Q: The target is a glycosyltransferase family 4 protein from Clostridium.

Target sequence: MKKKCIFHIPFKIDKNYAAASQLRPMKMIQAFKDIGYDVDVVSGYGKERKEKIKVIKDNIKKGVKYDFMYSESSTEPTLLTEKNHLPLFPLMDFSFMKFCKKNNIRIGLFYRDIHWKFDQYKKSVGFLKRSVAYGFYYYDLFMYNKILDVMFLPSIEMGKYIPLNYNYERMKLPSGCDYIDCGYNHNKVHNDKINILYTGGLGNLYDLELVFKIINEDENYTLTIVCRENEWKSQENKYKRYINDRIKILHLKGKELDEEAKNADVFCLLAKPSHYWEFAMPMKLFYYLSHKKPIIAVKGTIGGRFIEENKIGYTCEYELDSIKNKLNEIYENRSDLEFKFRNMNEVFEKNTWQQRAREVKEELMKSNF

Starting minibinder sequence: VDYSGLPEADLRAAIGAYQIAIARVIERRGNNPEFERRFASVSARIEADNGEHLPQYAQELFDILDDQMDKYD

Predicted structure:
């Protein structure tokens, strides 16, 4: 019989929506399966979760053994994840967690984001809606103190912004890497240019204007931007004045994106820093690491520190001269790019989704003695 | 962990959210006079108060919800 674990989220996964909040749950579920678990998933709107919770409770009462529960928070408060955002099931999810705890099932929760404590949230959400949401965010935090054994965080730095003292263990659990076909395209022309690739969003959190300006002005580099077509359309006026024959915009996903990434020499994390990037570990960093090529990032961001600590790329200040100087250093030491491929494999293996699942298992099982 | 030390705005937000959640529990479960008396008692004190005991009220409302979770099935 396979060992069993419980995977819980208080929301519906939209498999067609490619945001980090939707991708991570699916990656973690598969990672637990890949390390040998039979995974019982609680997900969906409250009615769907209620039915699955009933089945799991019945299994536990019949003597079925679950090694642990791994849960992930929503970007919304736990009680407000119905389609209409009303607290239709105010007791259900935390009551289920209390039931599991009474049955000697240790509980870890990934706390996705503390965005609601920052000015951007305050400016983007009306006073009445914000006031209601704040209260339900606090409800989550106080319930976590009653029920959690471990809180997993995208970074330890995020924990500093959580407004309560706590009585559970805290542990970093960033996103993971996938096993992909990576390397260099055999048909790639390696003349005298350094090919830079960015993939992801272009909204307010991902301001790339200095990068576009610098590449527009320097013939030693190319820049490929892979983004959603609707995000490009909304941001196009900001960037189009910098477009030339060395800067191209693509709308690729899946295997087509992976093939385009084989043309890159360096992956880009040079978005304008904000207070959010001091603690928010981006999922795209781990997509880049899956390709085992160097990453250029902003010094002082959580992603930049990860790159420095693991020696998997380059960091600079988000200033024209600093970025230009760093790019020139890379250009003049081109052999280092290919050499870093070998150096990065060890870091990759420590950062797979399967490794994230093993870390959860090890942490939640270590107190069973 | 307690509600002491939270900003007044955060305490009022917590109190409001807990009141909404408790009202929903009353709608769904009904016929729990002890639960309803506890809620009515703390609500009356909140209305009569000048905001001097907000941490106590937040904690009382949280405890009312927490106790109902122990009875949830």
């Amino acid at each position: 019989m396979k060992k069993k674990c419980i995977f819980h989220i208080p929301f519906k996964i939209d498999k067609n929506y490619a945001a980090a909040s939707q991708l991570r749950p699916m990656k973690m579920i598969q990672a637990f399966k890949d390390i040998g678990y039979d995974v019982d998933v609680v997900s969906g709107y409250g009615k769907e979760r209620k039915e699955k919770i009933k089945v799991i409770k019945d299994n536990i009462k019949k003597g079925v053994k679950y090694d642990f529960m791994y849960s992930e928070s929503s970007t919304e408060p736990t009680l407000l994840t119905e389609k209409n955002h009303l607290p239709l099931f105010p007791l259900m999810d935390f009551s289920f967690m209390k039931f599991c705890k009474k049955n000697n099932i240790r509980i870890g929760l990934f706390y996705r984001d503390i965005h609601w404590k920052f000015d951007q949230y305050k400016k983007s959400v009306g006073f009445l809606k914000r006031s209601v949401a704040y209260g339900f965010y606090y409800y989550d935090l106080f319930m976590y103190n009653k029920i959690l054994d471990v809180m997993f965080l995208p970074s330890i730095e995020m924990g500093k912004y959580i407004p309560l003292n706590y009585n559970y263990e805290r542990m970093k659990l960033p996103s993971g890497c996938d096993y992909i076909d990576c390397g260099y395209n055999h048909n790639k022309v390696h003349n005298d240019k350094i090919n830079i690739l960015y993939t992801g969003g272009l909204g307010n959190l991902y301001d790339l204007e200095l990068v576009f300006k610098i590449i527009n002005e320097d013939e030693n580099y190319t820049l490929t931007i892979v983004c959603r077509e609707n995000e490009w359309k909304s941001q196009e006026n900001k960037y189009k004045r910098y477009i030339n024959d060395r800067i191209k915009i693509l709308h690729l996903k899946g295997k087509e994106l992976d093939e385009e990434a084989k043309n890159a020499d360096v992956f880009c994390l040079l978005a304008k820093p904000s207070h959010y990037w001091e603690f928010a570990m981006p999922m795209k960093l781990f997509y880049y690491l899956s390709h085992k090529k160097p990453i250029i990032a902003v010094k002082g961001t959580i992603g930049g520190r990860f790159i420095e600590e693991n020696k998997i790329g380059y960091t600079c200040e988000y200033e024209l001269d600093s970025i230009k100087n760093k790019l020139n250093e890379i250009y003049e030491n081109r052999s280092d790019l290919e050499f870093k491929f070998r150096n990065m494999n060890e870091v990759f293996e420590k950062n797979t989704w399967q490794q994230r699942a093993r870390e959860v298992k090890e942490e939640l099982m270590k107190s069973n003695f | 962990v307690d509600y002491s030390g939270l900003p007044e705005a955060d305490l009022r937000a917590a109190i409001g959210a807990y009141q909404i959640a408790i009202a929903r529990v009353i709608e769904r479960r009904g016929n729990n006079p002890e639960f309803e008396r506890r809620f009515a008692s703390v609500s009356a004190r909140i209305e009569a108060d000048n905001g001097e005991h907000l941490p106590q009220y937040a904690q009382e409302l949280f405890d009312i919800l927490d106790d109902q979770m122990d009875k949830y099935d």

All structures and outcomes here are computed predictions, so real binding may differ.

The binder's Met69, in helix 3, lies against target Leu91, Phe94, Ser95, Lys98, Tyr139 and Met143. What does M69Y do to target engagement?

A: It probably weakens it, so the starting design remains the template, the best so far and the basis for each mutant. Tyr69 keeps those neighbours and hydrogen bonds to target Tyr139 and the Pro90 backbone. However, binder Asp66 loses a backbone hydrogen bond with Lys98, and binder Tyr72 leaves Met92. The rigid, polar-tipped ring may fit this largely hydrophobic site poorly.

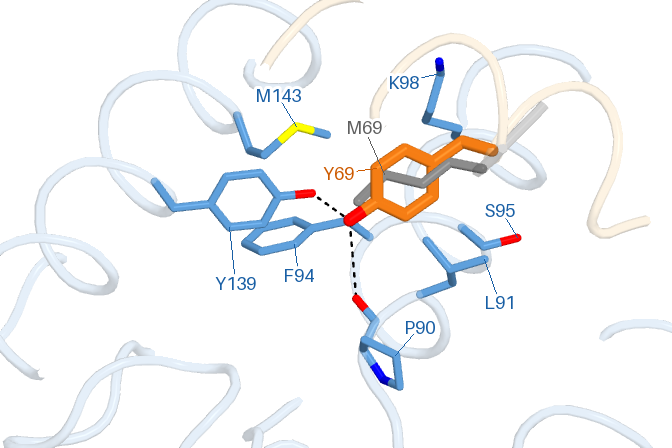
M69Y, with the old side chain gray, the new one orange, and target residues including Leu91, Phe94 and Tyr139 blue. In every panel, a dashed line is a polar contact in that particular model; some don't hold up in repeat predictions, and the text doesn't count them.

Q: Binder Phe62, also in helix 3, touches target Tyr139, Phe142, Met143 and Lys146. Is F62Y a stronger or weaker binder than the template?

A: A far weaker one, by prediction. Tyr62 retains only Phe142 and Met143, perhaps because accommodating the hydroxyl displaces the ring.

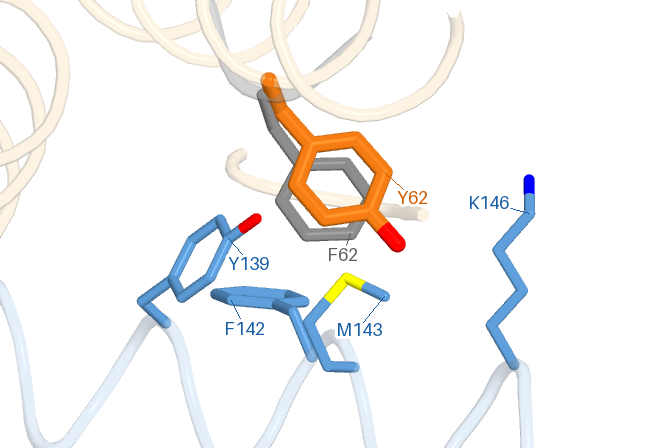
F62Y beside target Tyr139, Phe142, Met143 and Lys146.

Q: Ile20, in binder helix 1, rests on target Phe136. Does I20F leave binding unchanged?

A: Yes, predicted binding is about the same, and the template stays. Phe20 keeps Phe136 and reaches target Pro87, so there seems to be room for a ring but little reward.

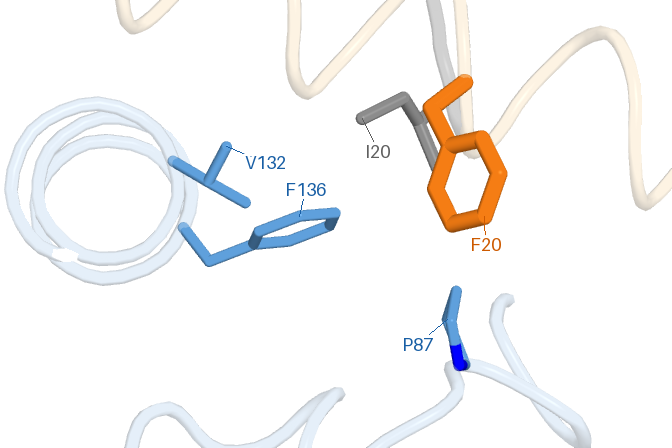
I20F with target Pro87, Val132 and Phe136.

Q: Binder Asp10, in helix 1, forms a salt bridge with target Lys117 and both touches and hydrogen bonds to Tyr138. What is expected of D10L?

A: Probably weaker engagement. Leu10 still touches Tyr138 but can make neither polar interaction, which may explain the loss. Binder Val1, Leu6 and Ala13 also give up some packing.

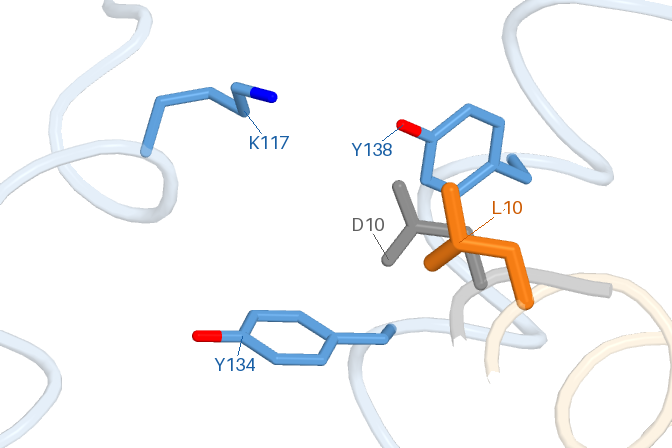
D10L with target Lys117, Tyr134 and Tyr138.

Q: Binder Ala17, in helix 1, sits against target Gly135 and Phe136. Which describes A17I, stronger or weaker?

A: Much weaker in the prediction, with no reliable placement of the binder. Glycine lets a neighbouring helix approach closely, and branched isoleucine likely needs more room than that allows.

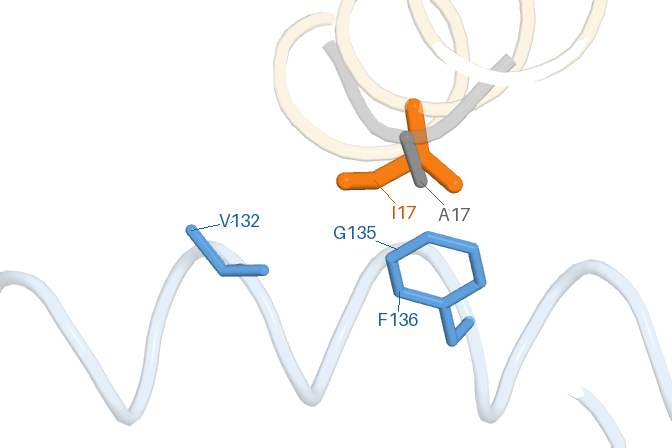
A17I with target Val132, Gly135 and Phe136.

Q: Gln68, in binder helix 3, contacts target Leu91. Does binding stay the same with Q68N?

A: Yes, roughly, as modelled, so the template keeps glutamine. The shorter Asn68 still reaches Leu91, suggesting that the extra length matters little.

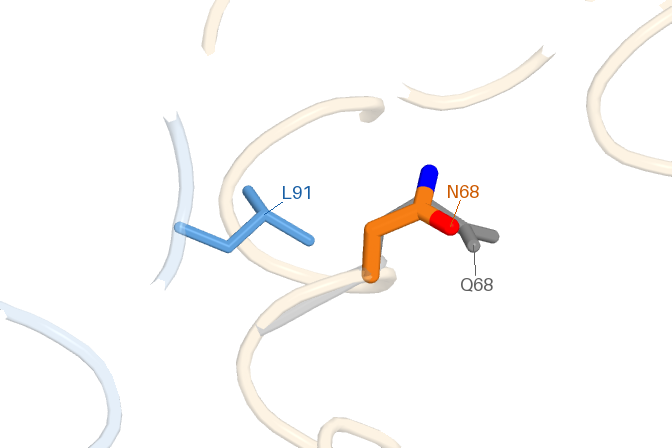
Q68N beside target Leu91.

Q: Binder Arg24, in helix 1, leans on Leu88 and Pro90 in a target loop. How should R24P affect engagement?

A: Probably hardly at all, and it is not carried forward. Pro24 only grazes target Pro87, and binder Asp10 loses its salt bridge. Proline usually strains a helix, but new contacts from binder Ile20 to Pro87 and binder Ala21 to Phe136 may compensate.

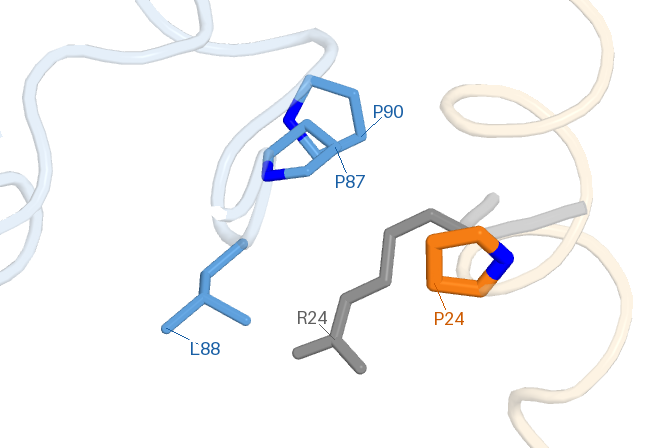
R24P with target Pro87, Leu88 and Pro90.

Q: Asp70, in binder helix 3, makes a salt bridge with target Lys98. Is the D70K mutant stronger or weaker?

A: Its computed binding is far weaker. No trustworthy arrangement of the complex emerges, so the new contacts are unknown. Reversing the charge beside the target's lysines plausibly turns attraction into repulsion.

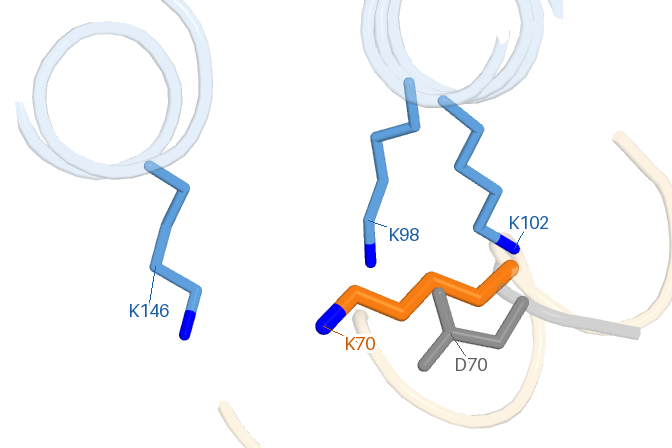
D70K laid onto the template's pose, with target Lys98, Lys102 and Lys146.

Q: Binder Ala14, in helix 1, just brushes target Gly135. Does A14L leave binding unchanged?

A: No, predicted binding rises greatly, and this mutant becomes the template. Leu14 nestles against target Tyr138, Tyr139 and Phe142, although binder Phe62 loses touch with Tyr139. Leucine likely fills an aromatic-lined space that alanine leaves open, burying more hydrophobic surface.

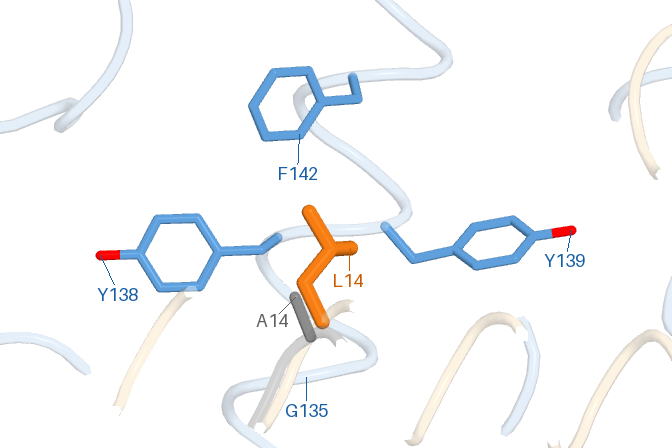
A14L with target Gly135, Tyr138, Tyr139 and Phe142.

Q: With Leu14 in place, binder Ile20 still rests on target Phe136. What consequence does I20M have for engagement?

A: It probably weakens it greatly, and the binder cannot be placed with confidence. The contacts do not explain this. Size alone is an unlikely cause, since phenylalanine is tolerated here on the earlier template.

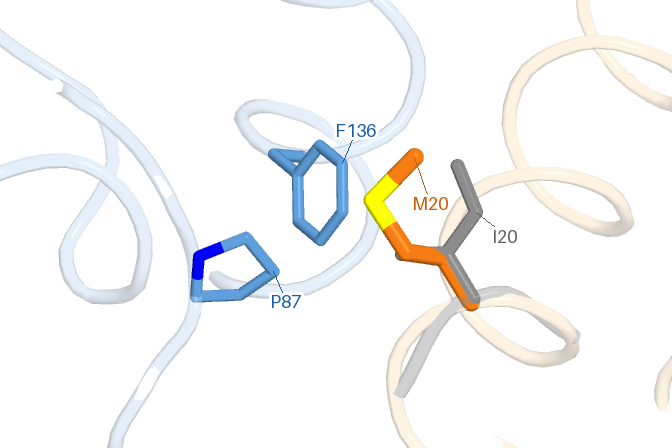
I20M laid onto the template's pose, with target Pro87 and Phe136.

Q: Tyr72, in the binder's C-terminal loop, lies on target Leu91, Met92 and Ser95. Does Y72M make a stronger binder or a weaker one?

A: A much weaker one is predicted. The binder adopts a different pose, with Met72 against target Leu128. The broad ring may help hold this end in place in a way that flexible methionine cannot.

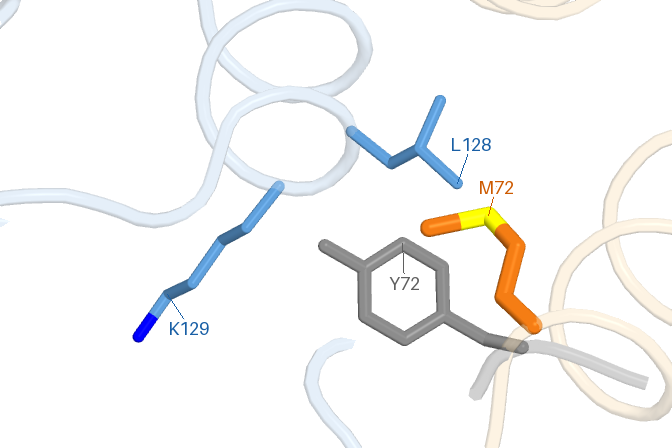
Y72M with the old binder laid onto the new pose, near target Leu128 and Lys129.

Q: Leu6, in the binder's N-terminal loop, touches target Tyr138 and Phe142. Is binding unaffected by L6S?

A: No, modelled binding falls sharply. Ser6 makes no consistent contact with the target, and is presumably too short and polar to cover those rings.

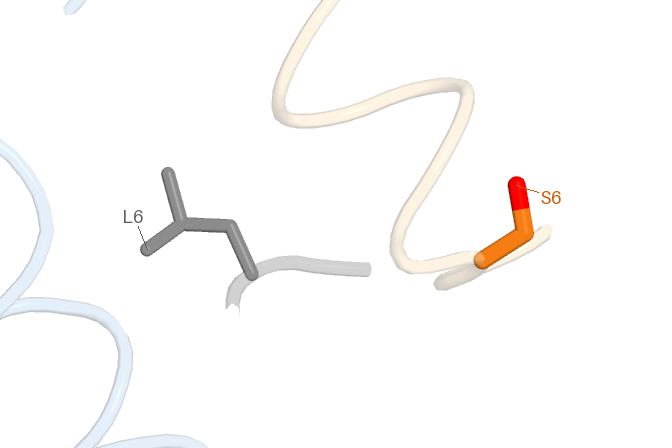
L6S with the old binder laid onto the new pose and no target residue close enough to be drawn.

Q: In the same loop, binder Val1 contacts target Phe142. What is the forecast for V1M?

A: Probably stronger engagement, so V1M joins A14L in the template. Met1 keeps Phe142 and also lies against target Asn145 and Lys146. Its longer, flexible side chain seems to follow more of the target helix.

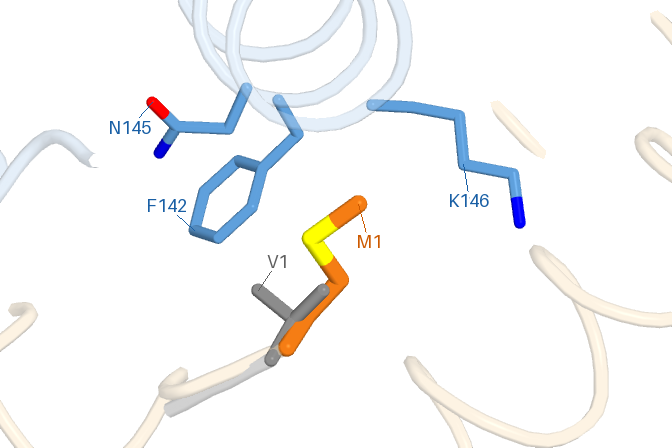
V1M with target Phe142, Asn145 and Lys146.

Q: In this template, binder Met69 touches target Leu91, Phe94, Ser95, Lys98 and Met143, with a backbone hydrogen bond to Ser95. Is M69Q stronger or weaker?

A: Weaker, by prediction. Gln69 keeps Leu91 and the Ser95 bond and adds a hydrogen bond to target Tyr139, but loses the remaining packing. Both tyrosine and glutamine bond to Tyr139 yet fare worse, suggesting that hydrophobic fit matters more here.

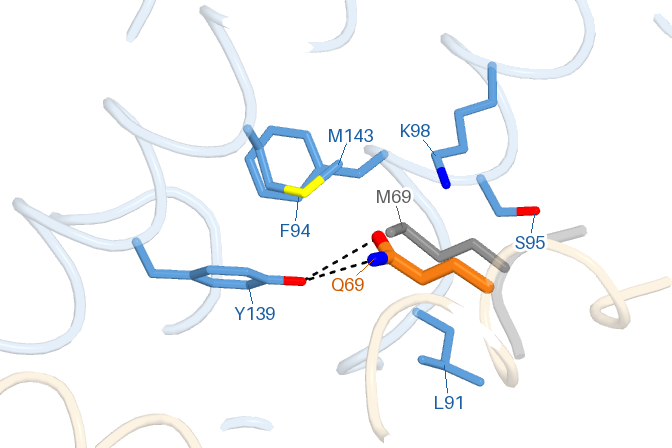
M69Q among target residues including Leu91, Phe94, Ser95 and Tyr139.

Q: Which design is best overall?

A: The one carrying V1M and A14L, which has a confidently modelled interface and is predicted to bind far better than the start.

Its sequence: MDYSGLPEADLRALIGAYQIAIARVIERRGNNPEFERRFASVSARIEADNGEHLPQYAQELFDILDDQMDKYD

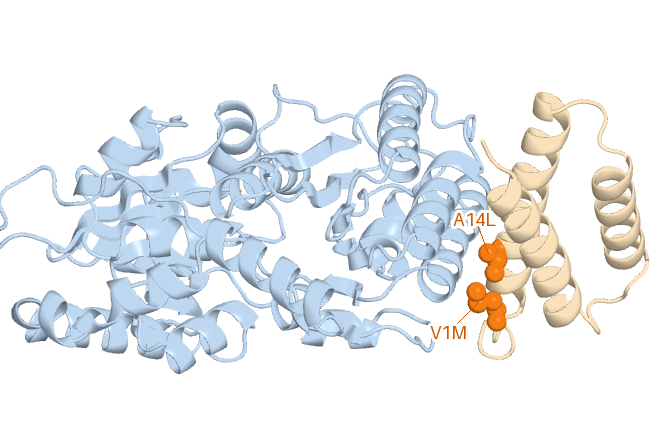
The whole final complex, with the target pale blue, the binder pale orange, and the changed Met1 and Leu14 side chains as orange spheres.

Q: What does this target want from a binder?

A: The predictions favor hydrophobic coverage of the target helix bearing Tyr138, Tyr139 and Phe142. Binder Leu14 supplies the largest gain there, with Leu6, Phe62 and the long Met1 covering adjoining surface. Where the binder meets target Gly135, the small Ala17 is preferred. Around target Leu91, they favor methionine at binder position 69 and the tyrosine ring at 72.

They also favor keeping binder Asp70 facing target Lys98 and Lys102, and binder Asp10 hydrogen bonded to target Tyr138. The Asp10 salt bridge seems less important, since the best design lacks it. Binder positions 24 and 68 accept the changes tried, while position 20 tolerates phenylalanine but apparently not methionine.

The changes to avoid, on these predictions, are bulk at 17, positive charge at 70, leucine at 10, methionine at 20 or 72, and polar groups at 6, 62 or 69, even where they add a hydrogen bond.